Researcher: The starting design is a nanobody against a phage tail assembly protein from Rhodobacterales, possibly a single domain of it.

Target sequence: MNDLPDFITEGEDGSLIVTLARGIDVDGAKRTSLTLREPAVSDMMAAEKAAKGHSAMSEVILLANLADVAPTIIQNARMRDYGRLQAALGFMNG

Starting nanobody: QVQLQESGGGLVQPGGSLRLSCAASGFTVGDSIMYWVRQAPEKGLEWVSTITAYAGYTYYKDSVKGRFTVSRDNAKNTLYLQMNSLKPEDAAQYYCARFSLSLFRTEYRGQGTQVTVSS

Computed backbone of the complex, before any changes:
Amino acid sequence: MNDLPDFITEGEDGSLIVTLARGIDVDGAKRTSLTLREPAVSDMMAAEKAAKGHSAMSEVILLANLADVAPTIIQNARMRDYGRLQAALGFMNG
Amino acid sequence: QVQLQESGGGLVQPGGSLRLSCAASGFTVGDSIMYWVRQAPEKGLEWVSTITAYAGYTYYKDSVKGRFTVSRDNAKNTLYLQMNSLKPEDAAQYYCARFSLSLFRTEYRGQGTQVTVSS
């Protein structure tokens, strides 16, 4: 799939940089972007295990792992920003 | 079994409008990240629009912003693309697609629907 939304930029190692609309607080600092690293199979498995079968929570935990933040950081994102992170998932695969 | 069936394409003049439909089964459209993509001859698949799971935020490639609108009807389990002010560059085979979290893959399951724009 070619082309990316204007809020997504490709990084060097298969990562995607997602620009946030509202931003999120991470350890007292406002982040206006998150970098999602390329997922490994183990990331998928860990997220599913931690979510205990809850598919929405699995997505949150996966995004948190890929962005290297605690899951509560993703849970506290405004829905517009969560939507940007969701959209990014479809551009990270073949 | 996941299935997607695109329809609503056709021949229109420049400036015309079409509404594409994507009838889905085997999953709930409103719980999925859904995409419209298109393919012109001798080109790869091109992203056109996205609607996110749950809240349904919409995103568009720059060249279609203001002309195209993606939407869904969860009761009919159907995704739509309203295309206005069509240009010759919009001519392509249009596909809907679903992001599968469990497979970590964007799935293209339908045959697509052809949009032709000619004067």

With residues numbered sequentially along each chain, not by an antibody scheme, how does it sit?

Modeller: The complexes are computed models, so every structure and binding outcome here is a prediction, not a measurement. The nanobody uses both its framework and its three CDR loops. Framework W47 lies against the target's N-terminal loop, while K61 and K65 form salt bridges with target D3 and D6. CDR1 and CDR2 cover the target's helical stretch from M79 to F91, and F104 in CDR3 rests among target residues including P39, M44, L62 and L89.

Researcher: Taking that as the reference, what does A53S in CDR2 do?

Modeller: It is predicted to bind better, and becomes the reference. Alanine only grazes target Q86, whereas serine hydrogen bonds to it, and the binder's neighboring T52 now rests against Q86 too. A hydroxyl plausibly suits this spot because it gives the glutamine's amide a partner while adding little bulk.

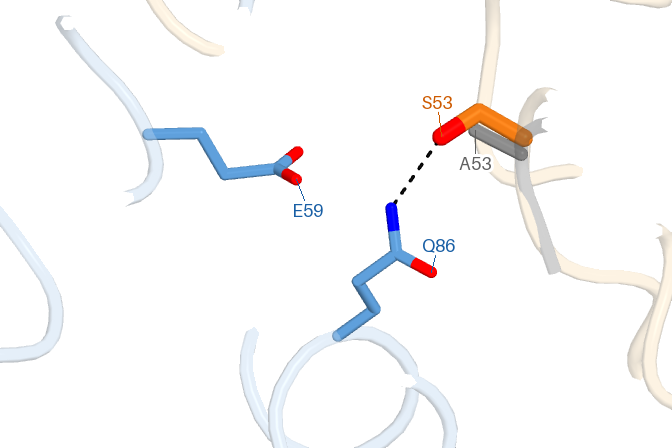
A53S near target E59 and Q86, with the old side chain in gray, the new one in orange and target residues in blue. Only one of the repeated predictions is pictured each time, with dashes for its possible hydrogen bonds; the text goes by what most predictions agree on, which may be fewer bonds.

Researcher: What about R105H in CDR3?

Modeller: Predicted affinity is far lower, so R105 stays. The arginine makes only glancing contact with target N93, and the histidine variant cannot be placed reliably on the target. So light a contact does not explain so large a loss.

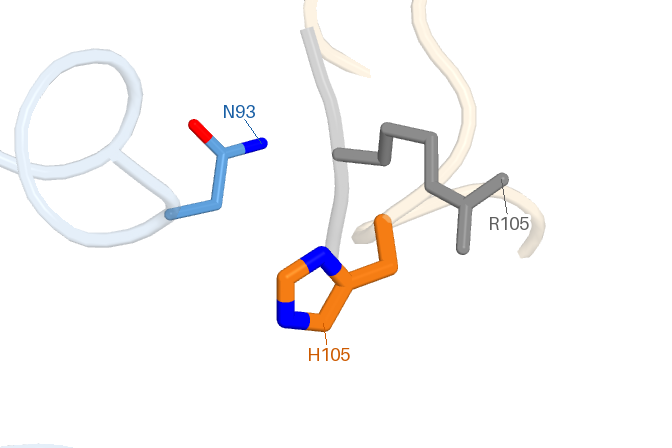
R105H laid onto the earlier design's pose, beside target N93.

Researcher: And S102D, in the same loop?

Modeller: It is about level with the reference by the score, and is not kept. Serine and aspartate both just brush target M44. The position seems peripheral enough to accept a negative charge without profiting from it.

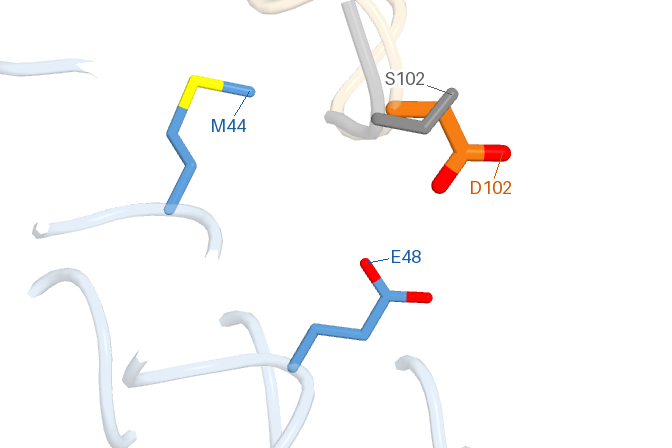
S102D with target M44 and E48.

Researcher: How does G30R in CDR1 fare?

Modeller: This change is predicted to boost binding, and it joins A53S in the reference. Neither glycine nor arginine holds a consistent contact with the target, so the contacts leave the gain unexplained. An effect on loop shape or overall charge is possible, but that is conjecture.

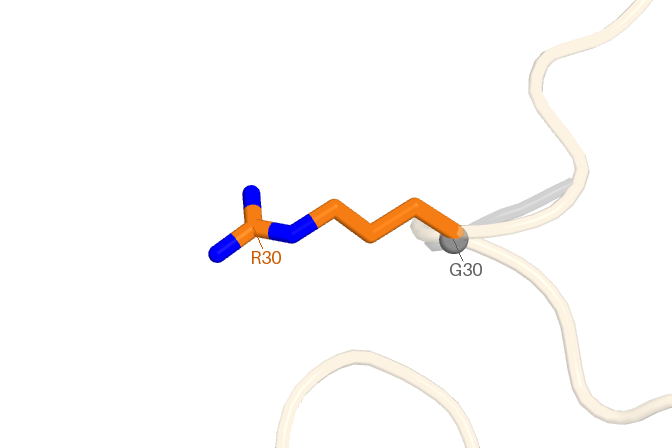
G30R, with no target residue close enough to be drawn.

Researcher: Staying in CDR1, what happens with Y35K?

Modeller: The variant is inferior by the score, and Y35 is retained. Tyrosine lies against target M1, G90 and F91 and hydrogen bonds to the backbone of A87 and G90. Lysine keeps only the bond to G90. Binder L45 and W47 also lose their backbone bonds to target N2, and binder T50 loses contact with target A87. The broad ring may help hold the target's helix and N-terminus against the nanobody together, as a slender, charged chain cannot.

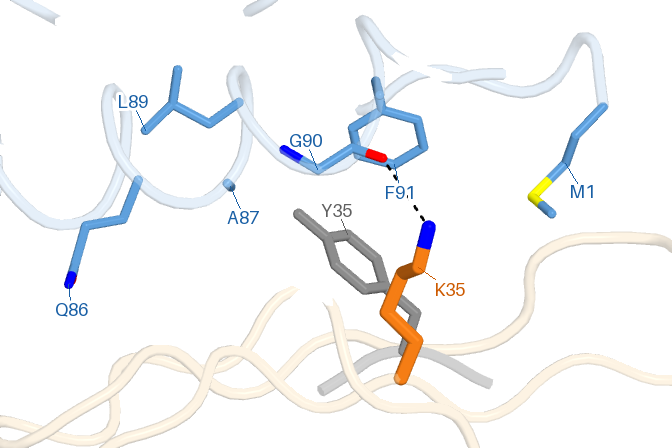
Y35K among target M1, Q86, A87, L89, G90 and F91.

Researcher: What does Y57R do in CDR2?

Modeller: It is predicted to bind worse, leaving the reference as it is. Like tyrosine, arginine lies against target M79 and R80, and it even adds a hydrogen bond to the M79 backbone. However, it brings a positive charge close to target R80, and that repulsion probably outweighs the new bond.

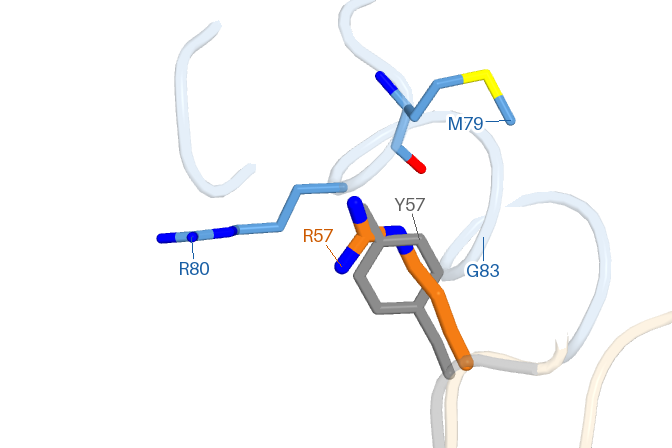
Y57R with target M79, R80 and G83.

Researcher: And Y59W, a little further along CDR2?

Modeller: Predicted affinity is lower, so the tyrosine stays. Both rings contact target F7, G83, R84 and A87, but tryptophan lacks the tyrosine's hydrogen bond to the R84 backbone. Binder T52 also comes away from target Q86. This suggests that the site favors a ring with a well-placed hydroxyl over a larger aromatic surface.

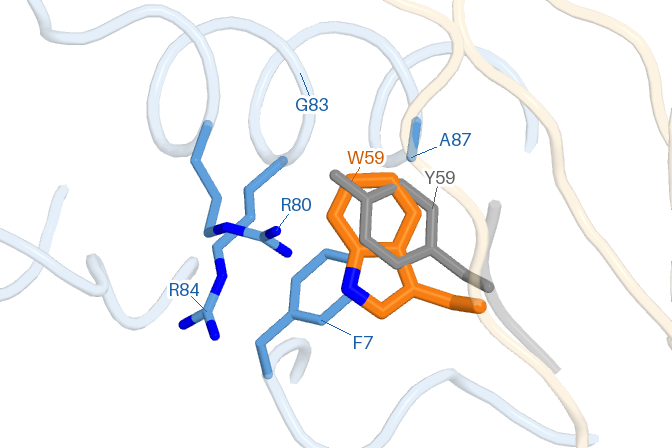
Y59W with target F7, R80, G83, R84 and A87.

Researcher: Back at binder position 57, how does Y57M compare?

Modeller: Predicted binding is essentially unchanged, and the reference keeps Y57. Methionine still leans on target R80, though it gives up the contact with M79. An uncharged, nonpolar chain apparently serves about as well as the ring, which supports charge as the trouble with arginine.

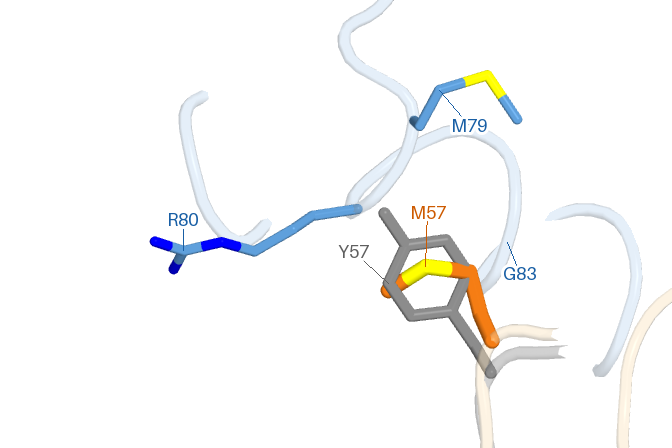
Y57M beside target M79, R80 and G83.

Researcher: What if the serine introduced in CDR2 is changed again, as S53H?

Modeller: That is predicted to diminish binding sharply, and S53 remains. Histidine preserves the hydrogen bond to target Q86, presses against that residue and adds a bond to target E59, so the contacts alone do not account for the loss. Since alanine and serine both do better, the ring may be too bulky, or too costly to strip of water here. More contacts need not mean a better design.

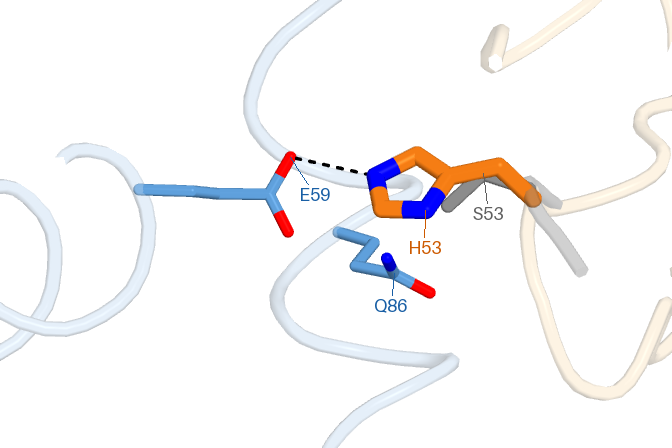
S53H with target E59 and Q86.

Researcher: In CDR3, what comes of F104W?

Modeller: By the score it is inferior, and it is set aside. In the reference, phenylalanine sits against target P39, L62, L89 and M92. Tryptophan keeps P39, L62 and L89, loses M92, and reaches M44 and N93. The patch is largely hydrophobic, so the bigger, rigid ring probably has suitable chemistry but an awkward shape.

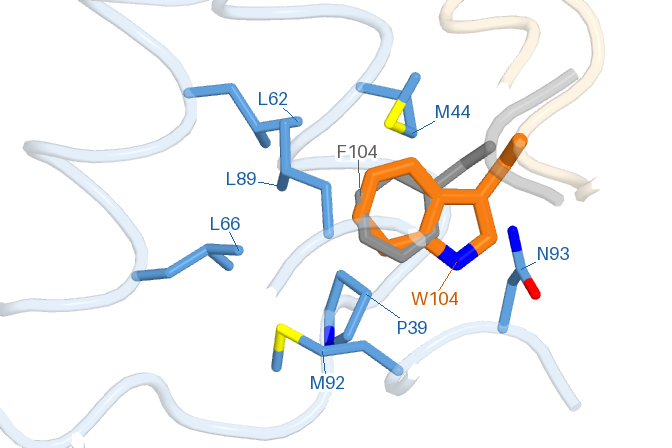
F104W among target P39, M44, L62, L66, L89, M92 and N93.

Researcher: And F104L at the same position?

Modeller: Predicted affinity is higher, so F104L enters the reference alongside G30R and A53S. Leucine keeps target P39 and L62, trades L89 and M92 for M44, and uses its backbone to hydrogen bond with N93. The surrounding loop adjusts: binder F99 leaves target G90, and binder T106 swaps its hydrogen bond to G90 for a packing contact. Taken with the tryptophan result, this suggests that a smaller hydrophobic side chain lets CDR3 settle more comfortably.

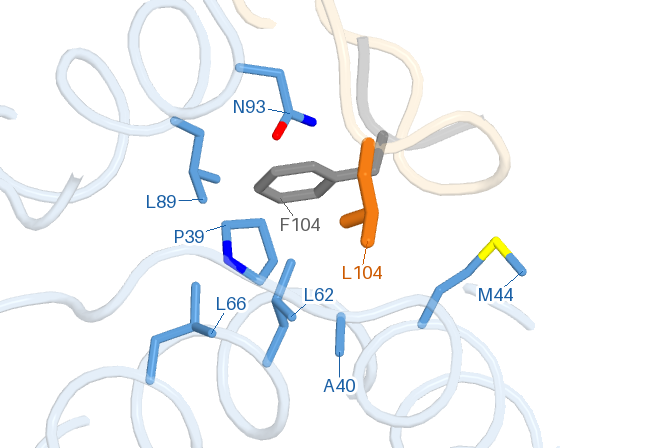
F104L among target P39, A40, M44, L62, L66, L89 and N93.

Researcher: What about T106L, nearby in CDR3?

Modeller: This variant is superior by the score and takes over as the reference. Threonine at this stage simply rests on target G90, with no hydrogen bond to the target to lose. Leucine keeps that contact and extends to target M1, a fitting nonpolar partner and a likely source of the gain. Elsewhere, binder Y57 picks up a hydrogen bond to the backbone of target R80.

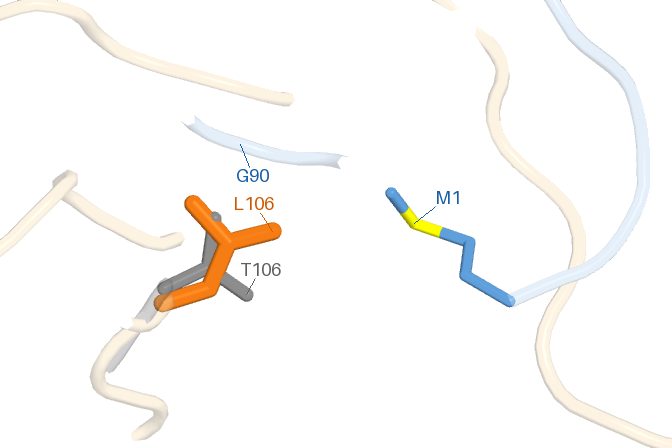
T106L with target M1 and G90.

Researcher: How does T50D in CDR2 turn out?

Modeller: It is predicted to bind far worse, so T50 is kept. Threonine sits against target A87, while the aspartate variant has no dependable modeled arrangement from which to read contacts. A reasonable inference is that burying a carboxylate against alanine's methyl group is costly, since that group offers nothing to balance the charge.

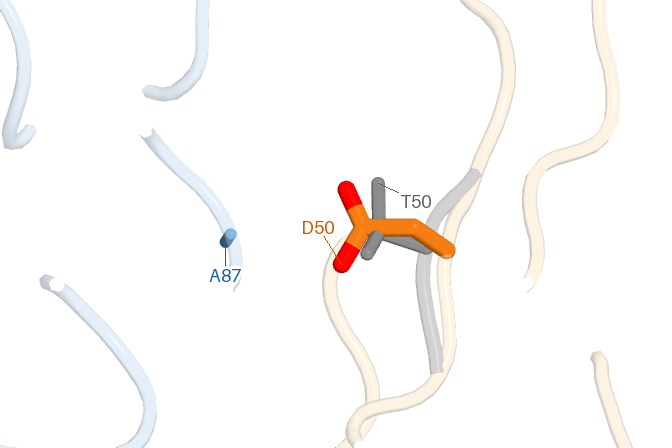
T50D laid onto the earlier design's pose, beside target A87.

Researcher: Returning to binder position 59, what does Y59N do?

Modeller: Predicted affinity is much lower, and Y59 stays. Asparagine touches only target F7, losing the contacts with G83, R84 and A87 and the bond to the R84 backbone. The framework contacts shift too: binder V37 and W47 lose target M1, and L45 pairs with the backbone of target D3 instead of N2. New contacts from binder Y35 to target A87 and binder E46 to target D3 evidently do not compensate. Tryptophan keeps the packing and suffers less, so both the ring and the hydroxyl appear to matter.

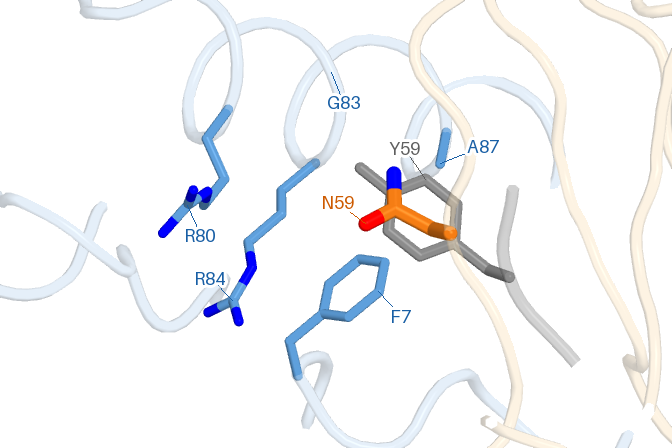
Y59N near target F7, R80, G83, R84 and A87.

Researcher: And R105N in CDR3?

Modeller: The change is predicted to diminish binding and is not carried forward. Asparagine skims target N93 just as arginine does, although binder Y57 loses its bond to the backbone of target R80. The local contacts offer no explanation. With histidine also unfavorable, arginine may contribute through its positive charge or by supporting the loop's shape.

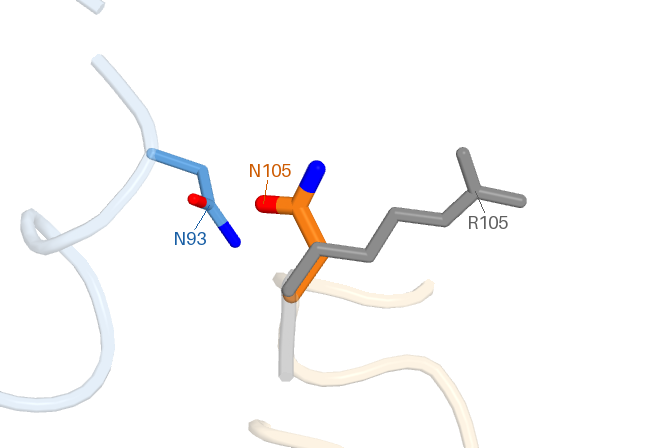
R105N with target N93.

Researcher: What does Y57F do in CDR2?

Modeller: Predicted affinity is about the same, so the reference retains tyrosine. Phenylalanine keeps the contacts with target M79 and R80 but, lacking the hydroxyl, makes no bond to the R80 backbone. That bond therefore seems to be worth little, and is unlikely to explain the results for T106L or R105N.

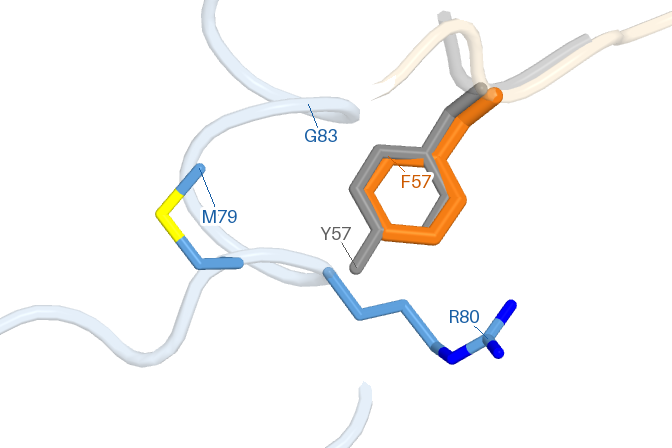
Y57F near target M79, R80 and G83.

Researcher: Which variant ranks highest overall?

Modeller: The one carrying G30R, A53S, F104L and T106L. It is predicted to bind far better than the starting design, and its interface is modeled with confidence.

Its sequence: QVQLQESGGGLVQPGGSLRLSCAASGFTVRDSIMYWVRQAPEKGLEWVSTITSYAGYTYYKDSVKGRFTVSRDNAKNTLYLQMNSLKPEDAAQYYCARFSLSLLRLEYRGQGTQVTVSS

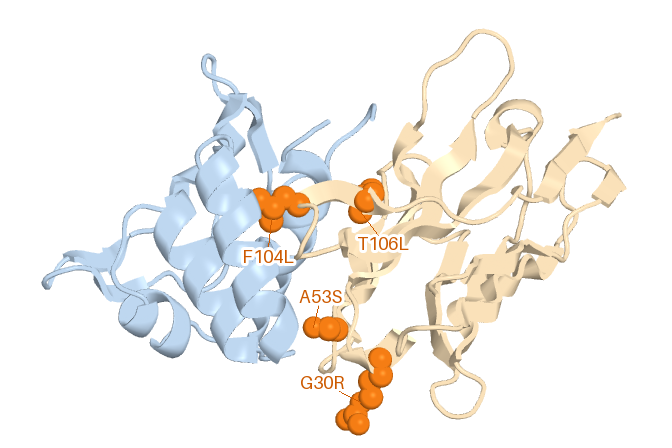
The whole final complex, with the target in pale blue, the binder in pale orange and the side chains that differ from the start as orange spheres.

Researcher: So what does this target want from a binder?

Modeller: Along the target's M79 to F91 stretch, the predictions favor tyrosines at binder positions 35 and 59, each combining ring packing with hydrogen bonding to the target backbone. They also favor compact, uncharged residues nearby: T50 against target A87 and S53 bonded to target Q86. In CDR3 they prefer leucine at 104, for the target's P39, M44 and L62 patch, and at 106, for target M1 and G90. Arginine is favored at binder positions 30 and 105, for reasons the contacts do not reveal. Framework V37, L45, W47, K61 and K65 hold the target's N-terminal loop in the model, though no variant tests them.

There is some freedom at binder position 57, where tyrosine, phenylalanine and methionine fare alike, and at 102, which accepts serine or aspartate. The predictions argue against a positive charge beside target R80, a negative charge against target A87, bulkier rings at binder positions 53, 59 and 104, and trading the tyrosines at 35 and 59 for charged or small polar side chains.